The target was the protein archease: MKGFEFFDVTADAGFWAYGHDLEEVFENAALAMFEVMTDTSLVEAAEERRVEITSEDRVSLLYDWLDELLFIHDTEFILFSKFKVKIDEKDDGLHLTGTAMGEEIKEGHERRDEVKAVTFHMMEILDEDGLIKARVILDL

The starting binder was a nanobody, numbered sequentially along its chain: QLQLVESGGGLVQAGGSLRLSCTASGSARRMGWFRQGPGKEREFVAYIIVAFDYTYYADSVKGRFTISRDNAKNTLYLQMNSLKSEDTAVYYCAAKYRGGIIRRVWGKGTRVTVSS

Predicted structure:
Amino acid sequence: MKGFEFFDVTADAGFWAYGHDLEEVFENAALAMFEVMTDTSLVEAAEERRVEITSEDRVSLLYDWLDELLFIHDTEFILFSKFKVKIDEKDDGLHLTGTAMGEEIKEGHERRDEVKAVTFHMMEILDEDGLIKARVILDL
Amino acid sequence: QLQLVESGGGLVQAGGSLRLSCTASGSARRMGWFRQGPGKEREFVAYIIVAFDYTYYADSVKGRFTISRDNAKNTLYLQMNSLKSEDTAVYYCAAKYRGGIIRRVWGKGTRVTVSS
Repeated sequence: MKGFEFFDVTADAGFWAYGHDLEEVFENAALAMFEVMTDTSLVEAAEERRVEITSEDRVSLLYDWLDELLFIHDTEFILFSKFKVKIDEKDDGLHLTGTAMGEEIKEGHERRDEVKAVTFHMMEILDEDGLIKARVILDL
Repeated sequence: QLQLVESGGGLVQAGGSLRLSCTASGSARRMGWFRQGPGKEREFVAYIIVAFDYTYYADSVKGRFTISRDNAKNTLYLQMNSLKSEDTAVYYCAAKYRGGIIRRVWGKGTRVTVSS
């Protein structure tokens, strides 16, 4: 089963990301975002970038996770194709430790759309019968 | 550590205008406004990414609210026009902080009450 599904949004990109736990949802959401920009199957997982994030709730954590990956992409000119996420609940909120793997943008990569921003618009995380899903809308 | 202080809240009649300010104690270039109305969850209002001159808004405020930033003063503004009673809320400033561990920092909030 594919870990995400795109849906029609006029002039933007929208997707649902799925997982059996929150970490899987975050990993699949990151993959979906990079699939908007490129064919991730053509991106070698050669270089690693690590992030640590704390947030008060799951939606804000998801936003900050995706936003940080986009920030790294925009400033270091790297595309990511593989992600690992660990999320711990602590007294001071949610703590994410994440790893994204990819490589610098090069001629062999497919150029699809540019993502201008991850948005809070309609962002939602739902637990339905043991499957967690998150809705994300990206501004192109 | 980054601190955010909101100001500019108050009582205003429907159709009126109000400008909120949020002063950051340090550099914060990814900032936004959220609000929490009576009996509601906190919701997104407006956001700015200064490096790209990029702003975006919740549908409920688009066309009425304008977010802006004075980079020299590390101050975020929210110009609220054509206010409606449904805009009554505590408004919070939030910013992304990059201090080794990435976190979202929130201000204490400023109350806006829109009377009919």

All structures and binding effects described here were predicted by a model, not measured in a laboratory.

The first variant was Arg104→Tyr in the binder, replacing a residue that lay against target Tyr63 and Phe120 and formed a salt bridge with Asp64. Computed binding went down sharply, so the starting nanobody remained the working design. The variant could not be placed reliably, perhaps because tyrosine cannot supply the charge that paired with the target's acidic helix.

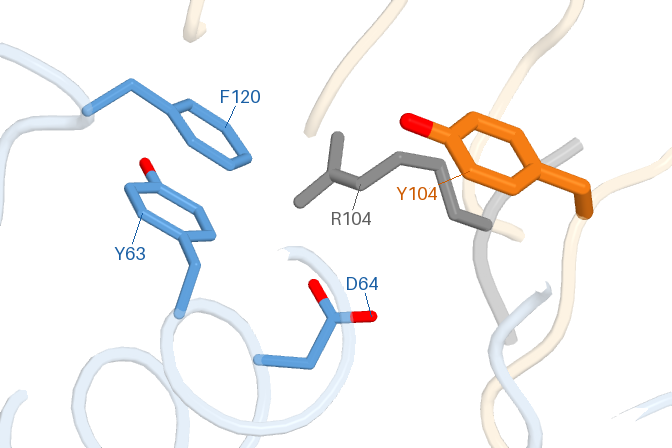
Arg104→Tyr, with the old side chain gray, the new one orange, and target Tyr63, Asp64 and Phe120 blue. Only one of the repeated predictions is pictured each time, with dashes for its possible hydrogen bonds; the discussion ignores those that don't recur across predictions.

Tyr56→Val shortened a side chain resting on Thr119 in a target loop. Computed binding held level, and the change was not kept. Valine still touched Thr119, and new contacts elsewhere, including a salt bridge from binder Arg104 to target Glu56, may have offset the missing ring.

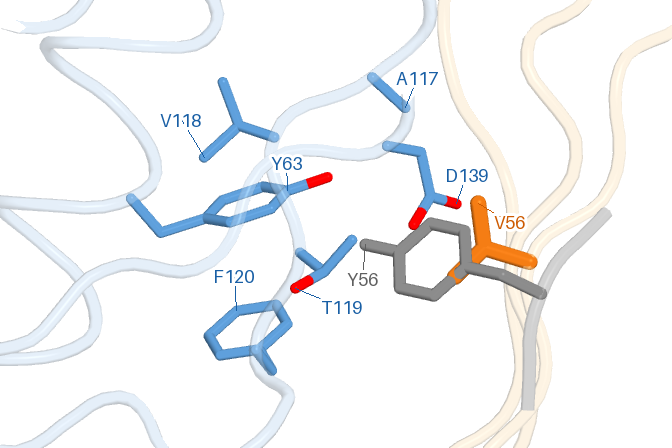
Tyr56→Val beside target Tyr63, Ala117, Thr119 and Phe120.

Val50→Trp and Lys96→Leu came together. The valine had no stable partner, while the lysine paired with target Asp67 and Glu68. Computed binding hardly moved, and neither change was retained. Trp50 found no lasting contact, and Leu96 only grazed target Asp64 and Asp67. Binder Arg29 took up a salt bridge with Glu68, possibly compensating.

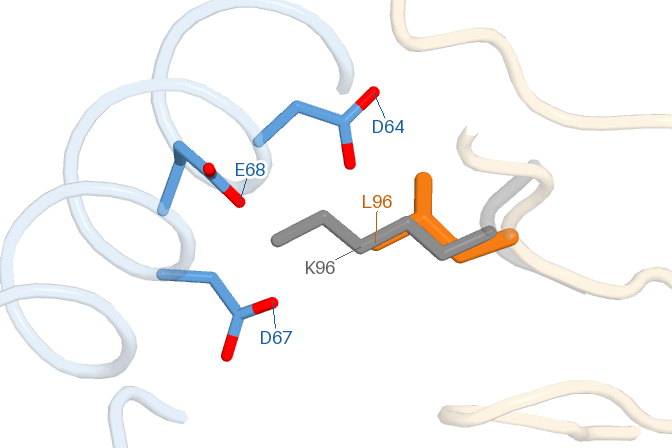
Lys96→Leu near target Asp64, Asp67 and Glu68.

Ile102→Lys altered a residue whose backbone hydrogen-bonded to a target strand at Glu52 and Thr54, and which also touched Ile53 and Glu68. Computed binding went down, and isoleucine stayed. No dependable binding arrangement emerged; a long, charged side chain may fit poorly where the two backbones meet.

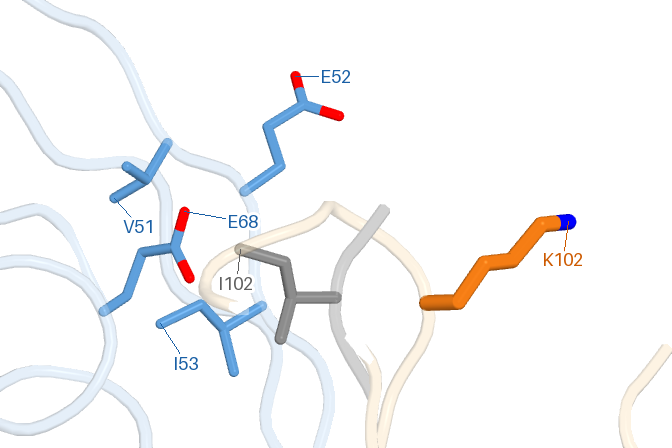
Ile102→Lys, with the variant overlaid on the earlier pose beside target Glu52, Ile53 and Glu68.

Lys96→Leu was then made alone, removing the lysine's salt bridges to target Asp67 and Glu68. Computed binding was essentially unchanged, and the working design kept lysine. Leucine merely brushed target Asp64 and Asp67, suggesting that the bridges were dispensable, perhaps because binder Arg30 and Arg98 engaged the same acids as the lysine.

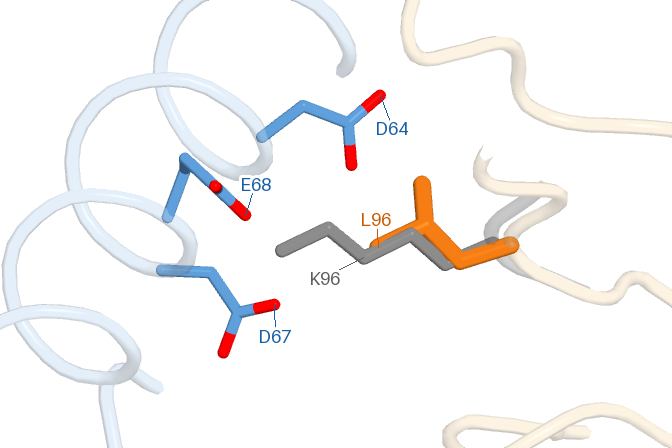
Lys96→Leu facing target Asp64, Asp67 and Glu68.

Lys96→Arg and Ile102→Asn changed both that partner of the acidic helix and the residue paired with the target strand. With computed binding about the same, neither was adopted. Arg96 bridged to target Asp64, Asn102 kept backbone bonding only to Thr54, and binder Ile101 lost its strand contacts. New salt bridges from binder Arg29 and Arg103 to target Glu68 and Asp92, respectively, may have balanced the losses.

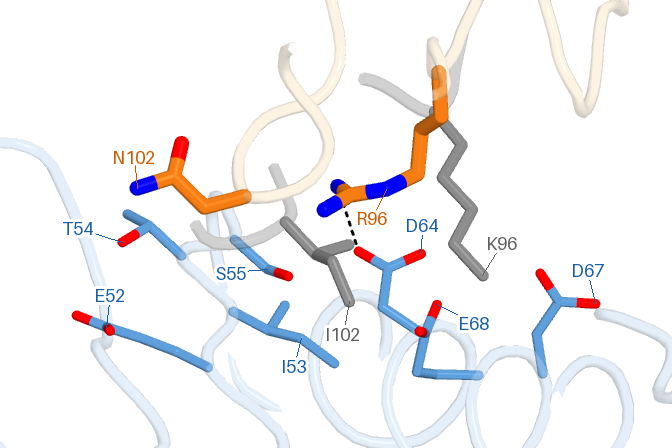
Lys96→Arg and Ile102→Asn with target Glu52, Thr54, Asp64 and Glu68.

Arg104→Val returned to the arginine touching target Tyr63, Asp64 and Phe120. Computed binding went far down, and the variant was dropped. Its position on the target was uncertain. Since a small hydrophobic residue fared as poorly as an aromatic one, charge and reach probably mattered here.

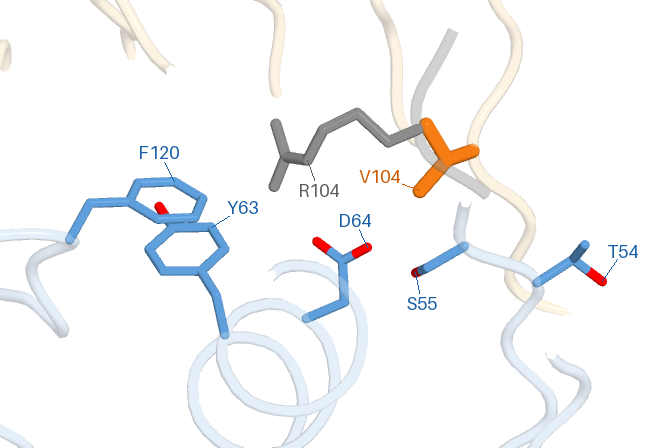
Arg104→Val near target Tyr63, Asp64 and Phe120.

Phe52→Asn replaced a ring that only skimmed target Asp74. Computed binding went up, and this became the working design. Asn52 had no consistent partner, but binder Arg29 now met target Phe71, and binder Arg104 and Trp106 engaged Glu56. Shedding a poorly buried ring may have helped, though these contacts had also appeared in neutral variants and do not fully explain the gain.

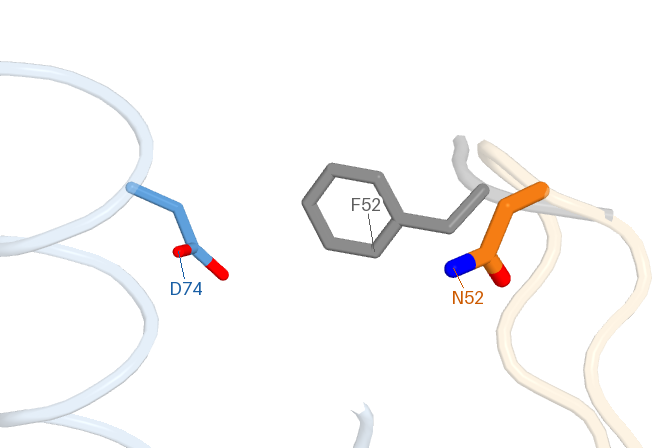
Phe52→Asn beside target Asp74.

Arg29→Tyr and Ile101→Val changed residues lying against target Phe71 and against Glu52 and Ile53, respectively. The pair sent computed binding up, and both were carried forward. Tyr29 kept the Phe71 contact and hydrogen-bonded to target Glu68, Val101 preserved the strand contacts, and binder Lys96 switched from Glu68 to Asp64. An aromatic neighbour plausibly suited Phe71, but neither change was tested alone.

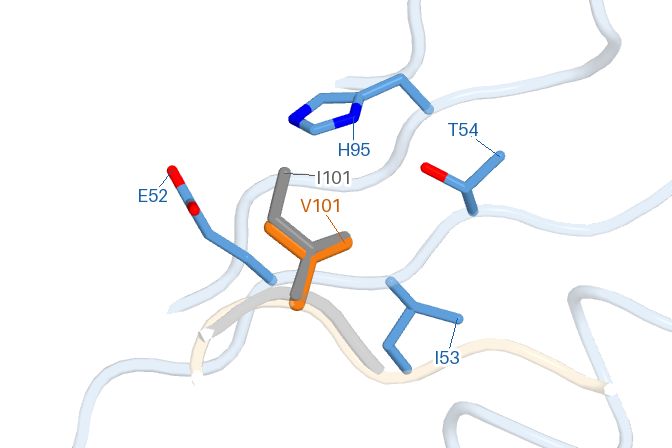
Ile101→Val beside target Glu52, Ile53, Thr54 and His95.

Tyr54→Lys replaced a ring that lay across target Lys116, Ala117 and Asp139 and hydrogen-bonded to that aspartate. Computed binding went down steeply, so tyrosine stayed. Lys54 formed a salt bridge with Asp139 but sat near the positive Lys116, while binder Ile49 lost its Ala117 contact and binder Tyr56 its hydrogen bonds. Repulsion and lost packing probably outweighed the new bridge.

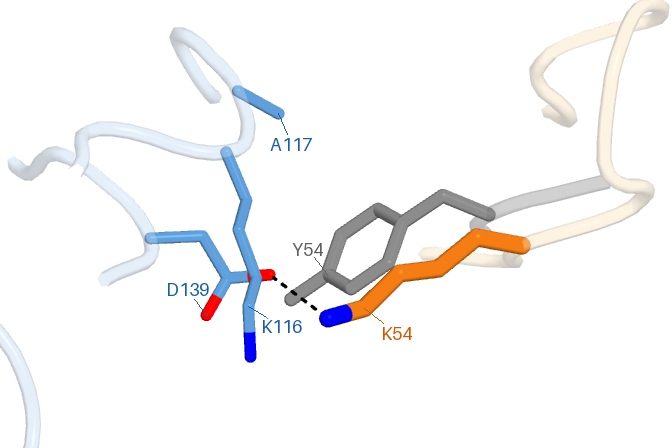
Tyr54→Lys among target Lys116, Ala117 and Asp139.

Arg104→Tyr was repeated in the updated working design, where the arginine bridged target Glu56 and Asp64. Again computed binding went down heavily, and arginine was retained. The model found no trustworthy placement, consistent with those acids favoring a positive partner.

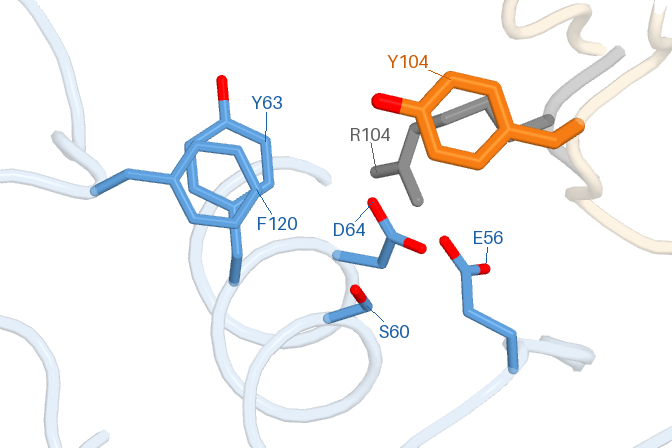
Arg104→Tyr with target Glu56, Tyr63, Asp64 and Phe120.

Tyr29→Trp enlarged the ring that touched target Phe71 and hydrogen-bonded to Glu68. This took computed binding down and was discarded. Tryptophan still met Phe71 but made no hydrogen bond; either the missing hydroxyl or the extra bulk could have been responsible.

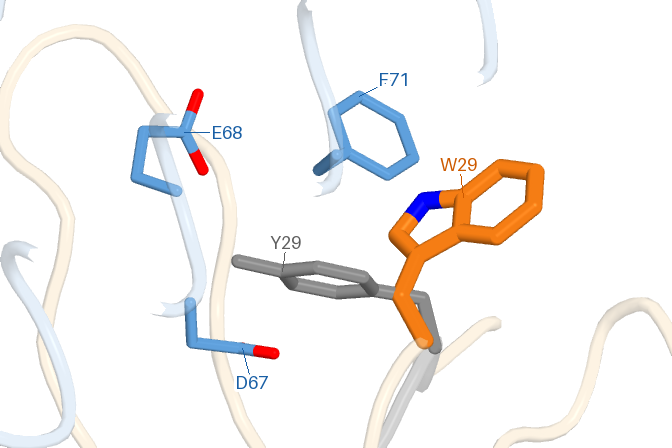
Tyr29→Trp near target Asp67, Glu68 and Phe71.

Val101→Pro changed a residue resting on target Glu52 and Ile53. Computed binding stayed roughly level, and valine remained. Proline touched only Glu52, suggesting that contact with Ile53 was not essential from this position.

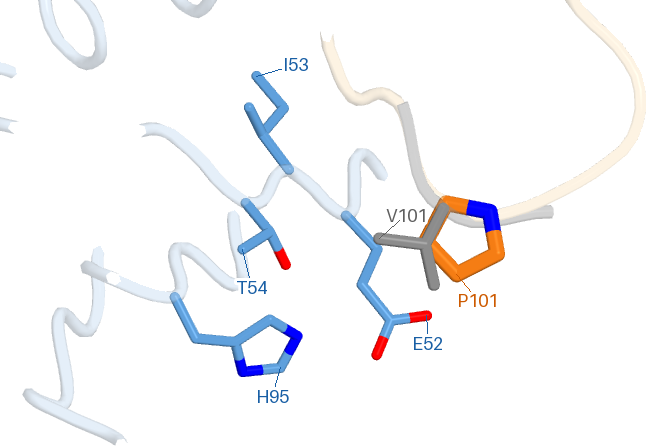
Val101→Pro alongside target Glu52, Ile53, Thr54 and His95.

Arg104→Thr put a small polar residue in place of the partner of target Glu56 and Asp64. Computed binding went down, leaving the working design as it was. Threonine made only glancing contact with target Thr54 and Asp64, and binder Ile49 came away from Ala117. Like tyrosine and valine, it presumably could not stand in for a long, positive side chain.

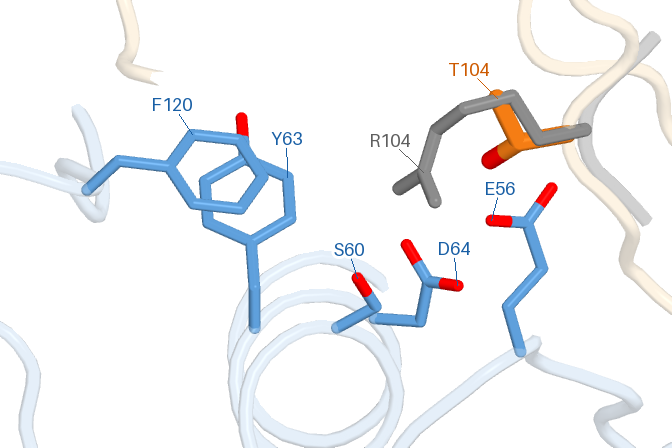
Arg104→Thr near target Glu56, Ser60, Tyr63 and Asp64.

Arg30→Asn replaced a residue that formed a salt bridge with target Asp67. Computed binding went up substantially, and the change joined the working design. Asn30 hydrogen-bonded to the same aspartate, and binder Asn52 reached the backbone of target Lys116. Binder Lys96 returned from Asp64 to Glu68, while Tyr29 lost its hydrogen bond to that glutamate. The shorter side chain may have let the binder settle more favorably against the helix.

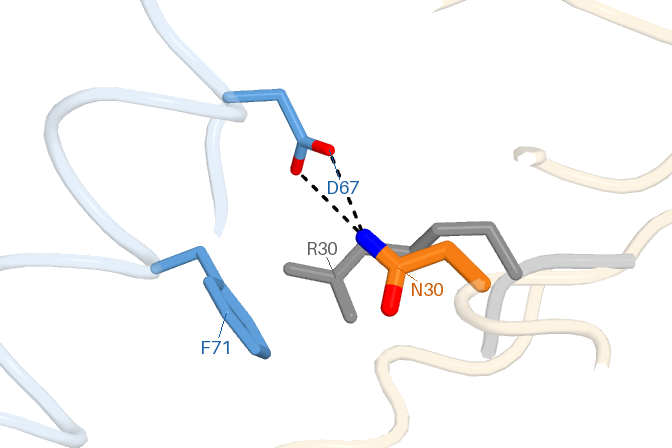
Arg30→Asn beside target Asp67 and Phe71.

Tyr54→Ile and Tyr56→Trp were combined. Tyr54 had contacted target Lys116, Ala117 and Asp139; Tyr56 had lain against Ala117, Thr119 and Phe120 while hydrogen-bonding to Tyr63 and the Val118 backbone. Computed binding went down greatly, and both tyrosines stayed. Ile54 touched only Lys116, and Trp56 lay against target Asp12, Thr119, His121 and Asp139. Binder Asn52 lost its bond to Lys116, and Arg104 and Trp106 theirs to target Glu56, which paired with binder Arg42 instead. Losing the tyrosines' hydrogen bonds may have shifted the binder, though neither change can be blamed alone.

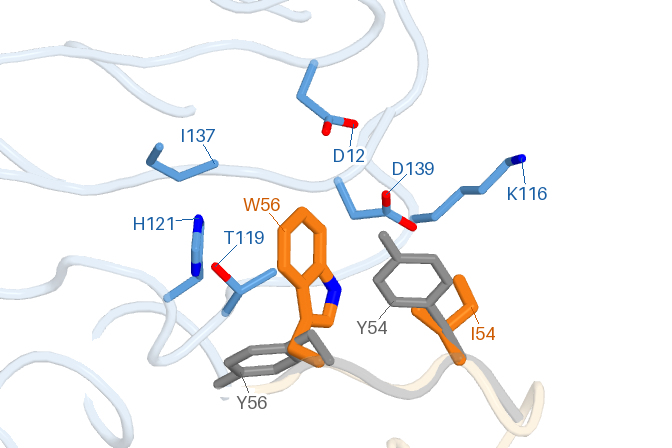
Tyr54→Ile and Tyr56→Trp, with the old binder overlaid on the new pose near target Asp12, Lys116, Thr119, His121 and Asp139.

The best design, with computed binding far above the start, carried Arg29→Tyr, Arg30→Asn, Phe52→Asn and Ile101→Val: QLQLVESGGGLVQAGGSLRLSCTASGSAYNMGWFRQGPGKEREFVAYIIVANDYTYYADSVKGRFTISRDNAKNTLYLQMNSLKSEDTAVYYCAAKYRGGVIRRVWGKGTRVTVSS

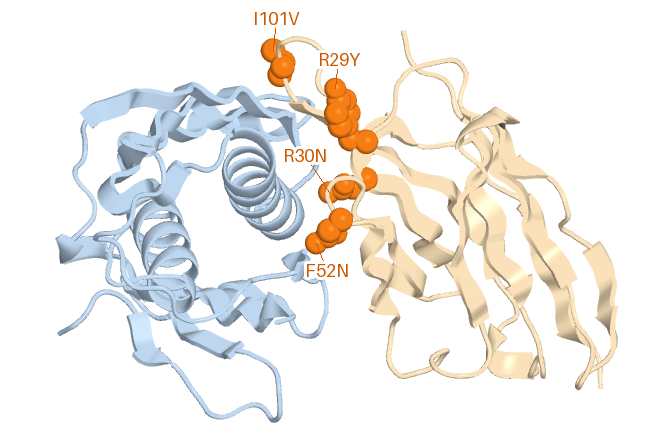
The final complex, with the target pale blue, the binder pale orange and side chains that differ from the start as orange spheres.

The predictions favored a binder with arginine at 104 to reach target Glu56 and Asp64, and tyrosine at 54 to cover Lys116 and Ala117 while hydrogen-bonding to Asp139. In the best design, binder Ile102 paired with the target strand, and binder Phe34, Phe44, Tyr47 and Tyr56 gathered around target Phe120, although the first three were never varied. Along the acidic helix, positive charge was not always preferred: asparagine at 30 outperformed arginine opposite target Asp67, and Lys96 was replaceable. Asparagine was also favored over phenylalanine at 52, and tyrosine over tryptophan at 29, while 101 tolerated proline. The predictions argued against an uncharged residue at 104, lysine at 54 or 102, and exchanging the tyrosines at 54 and 56 together for isoleucine and tryptophan.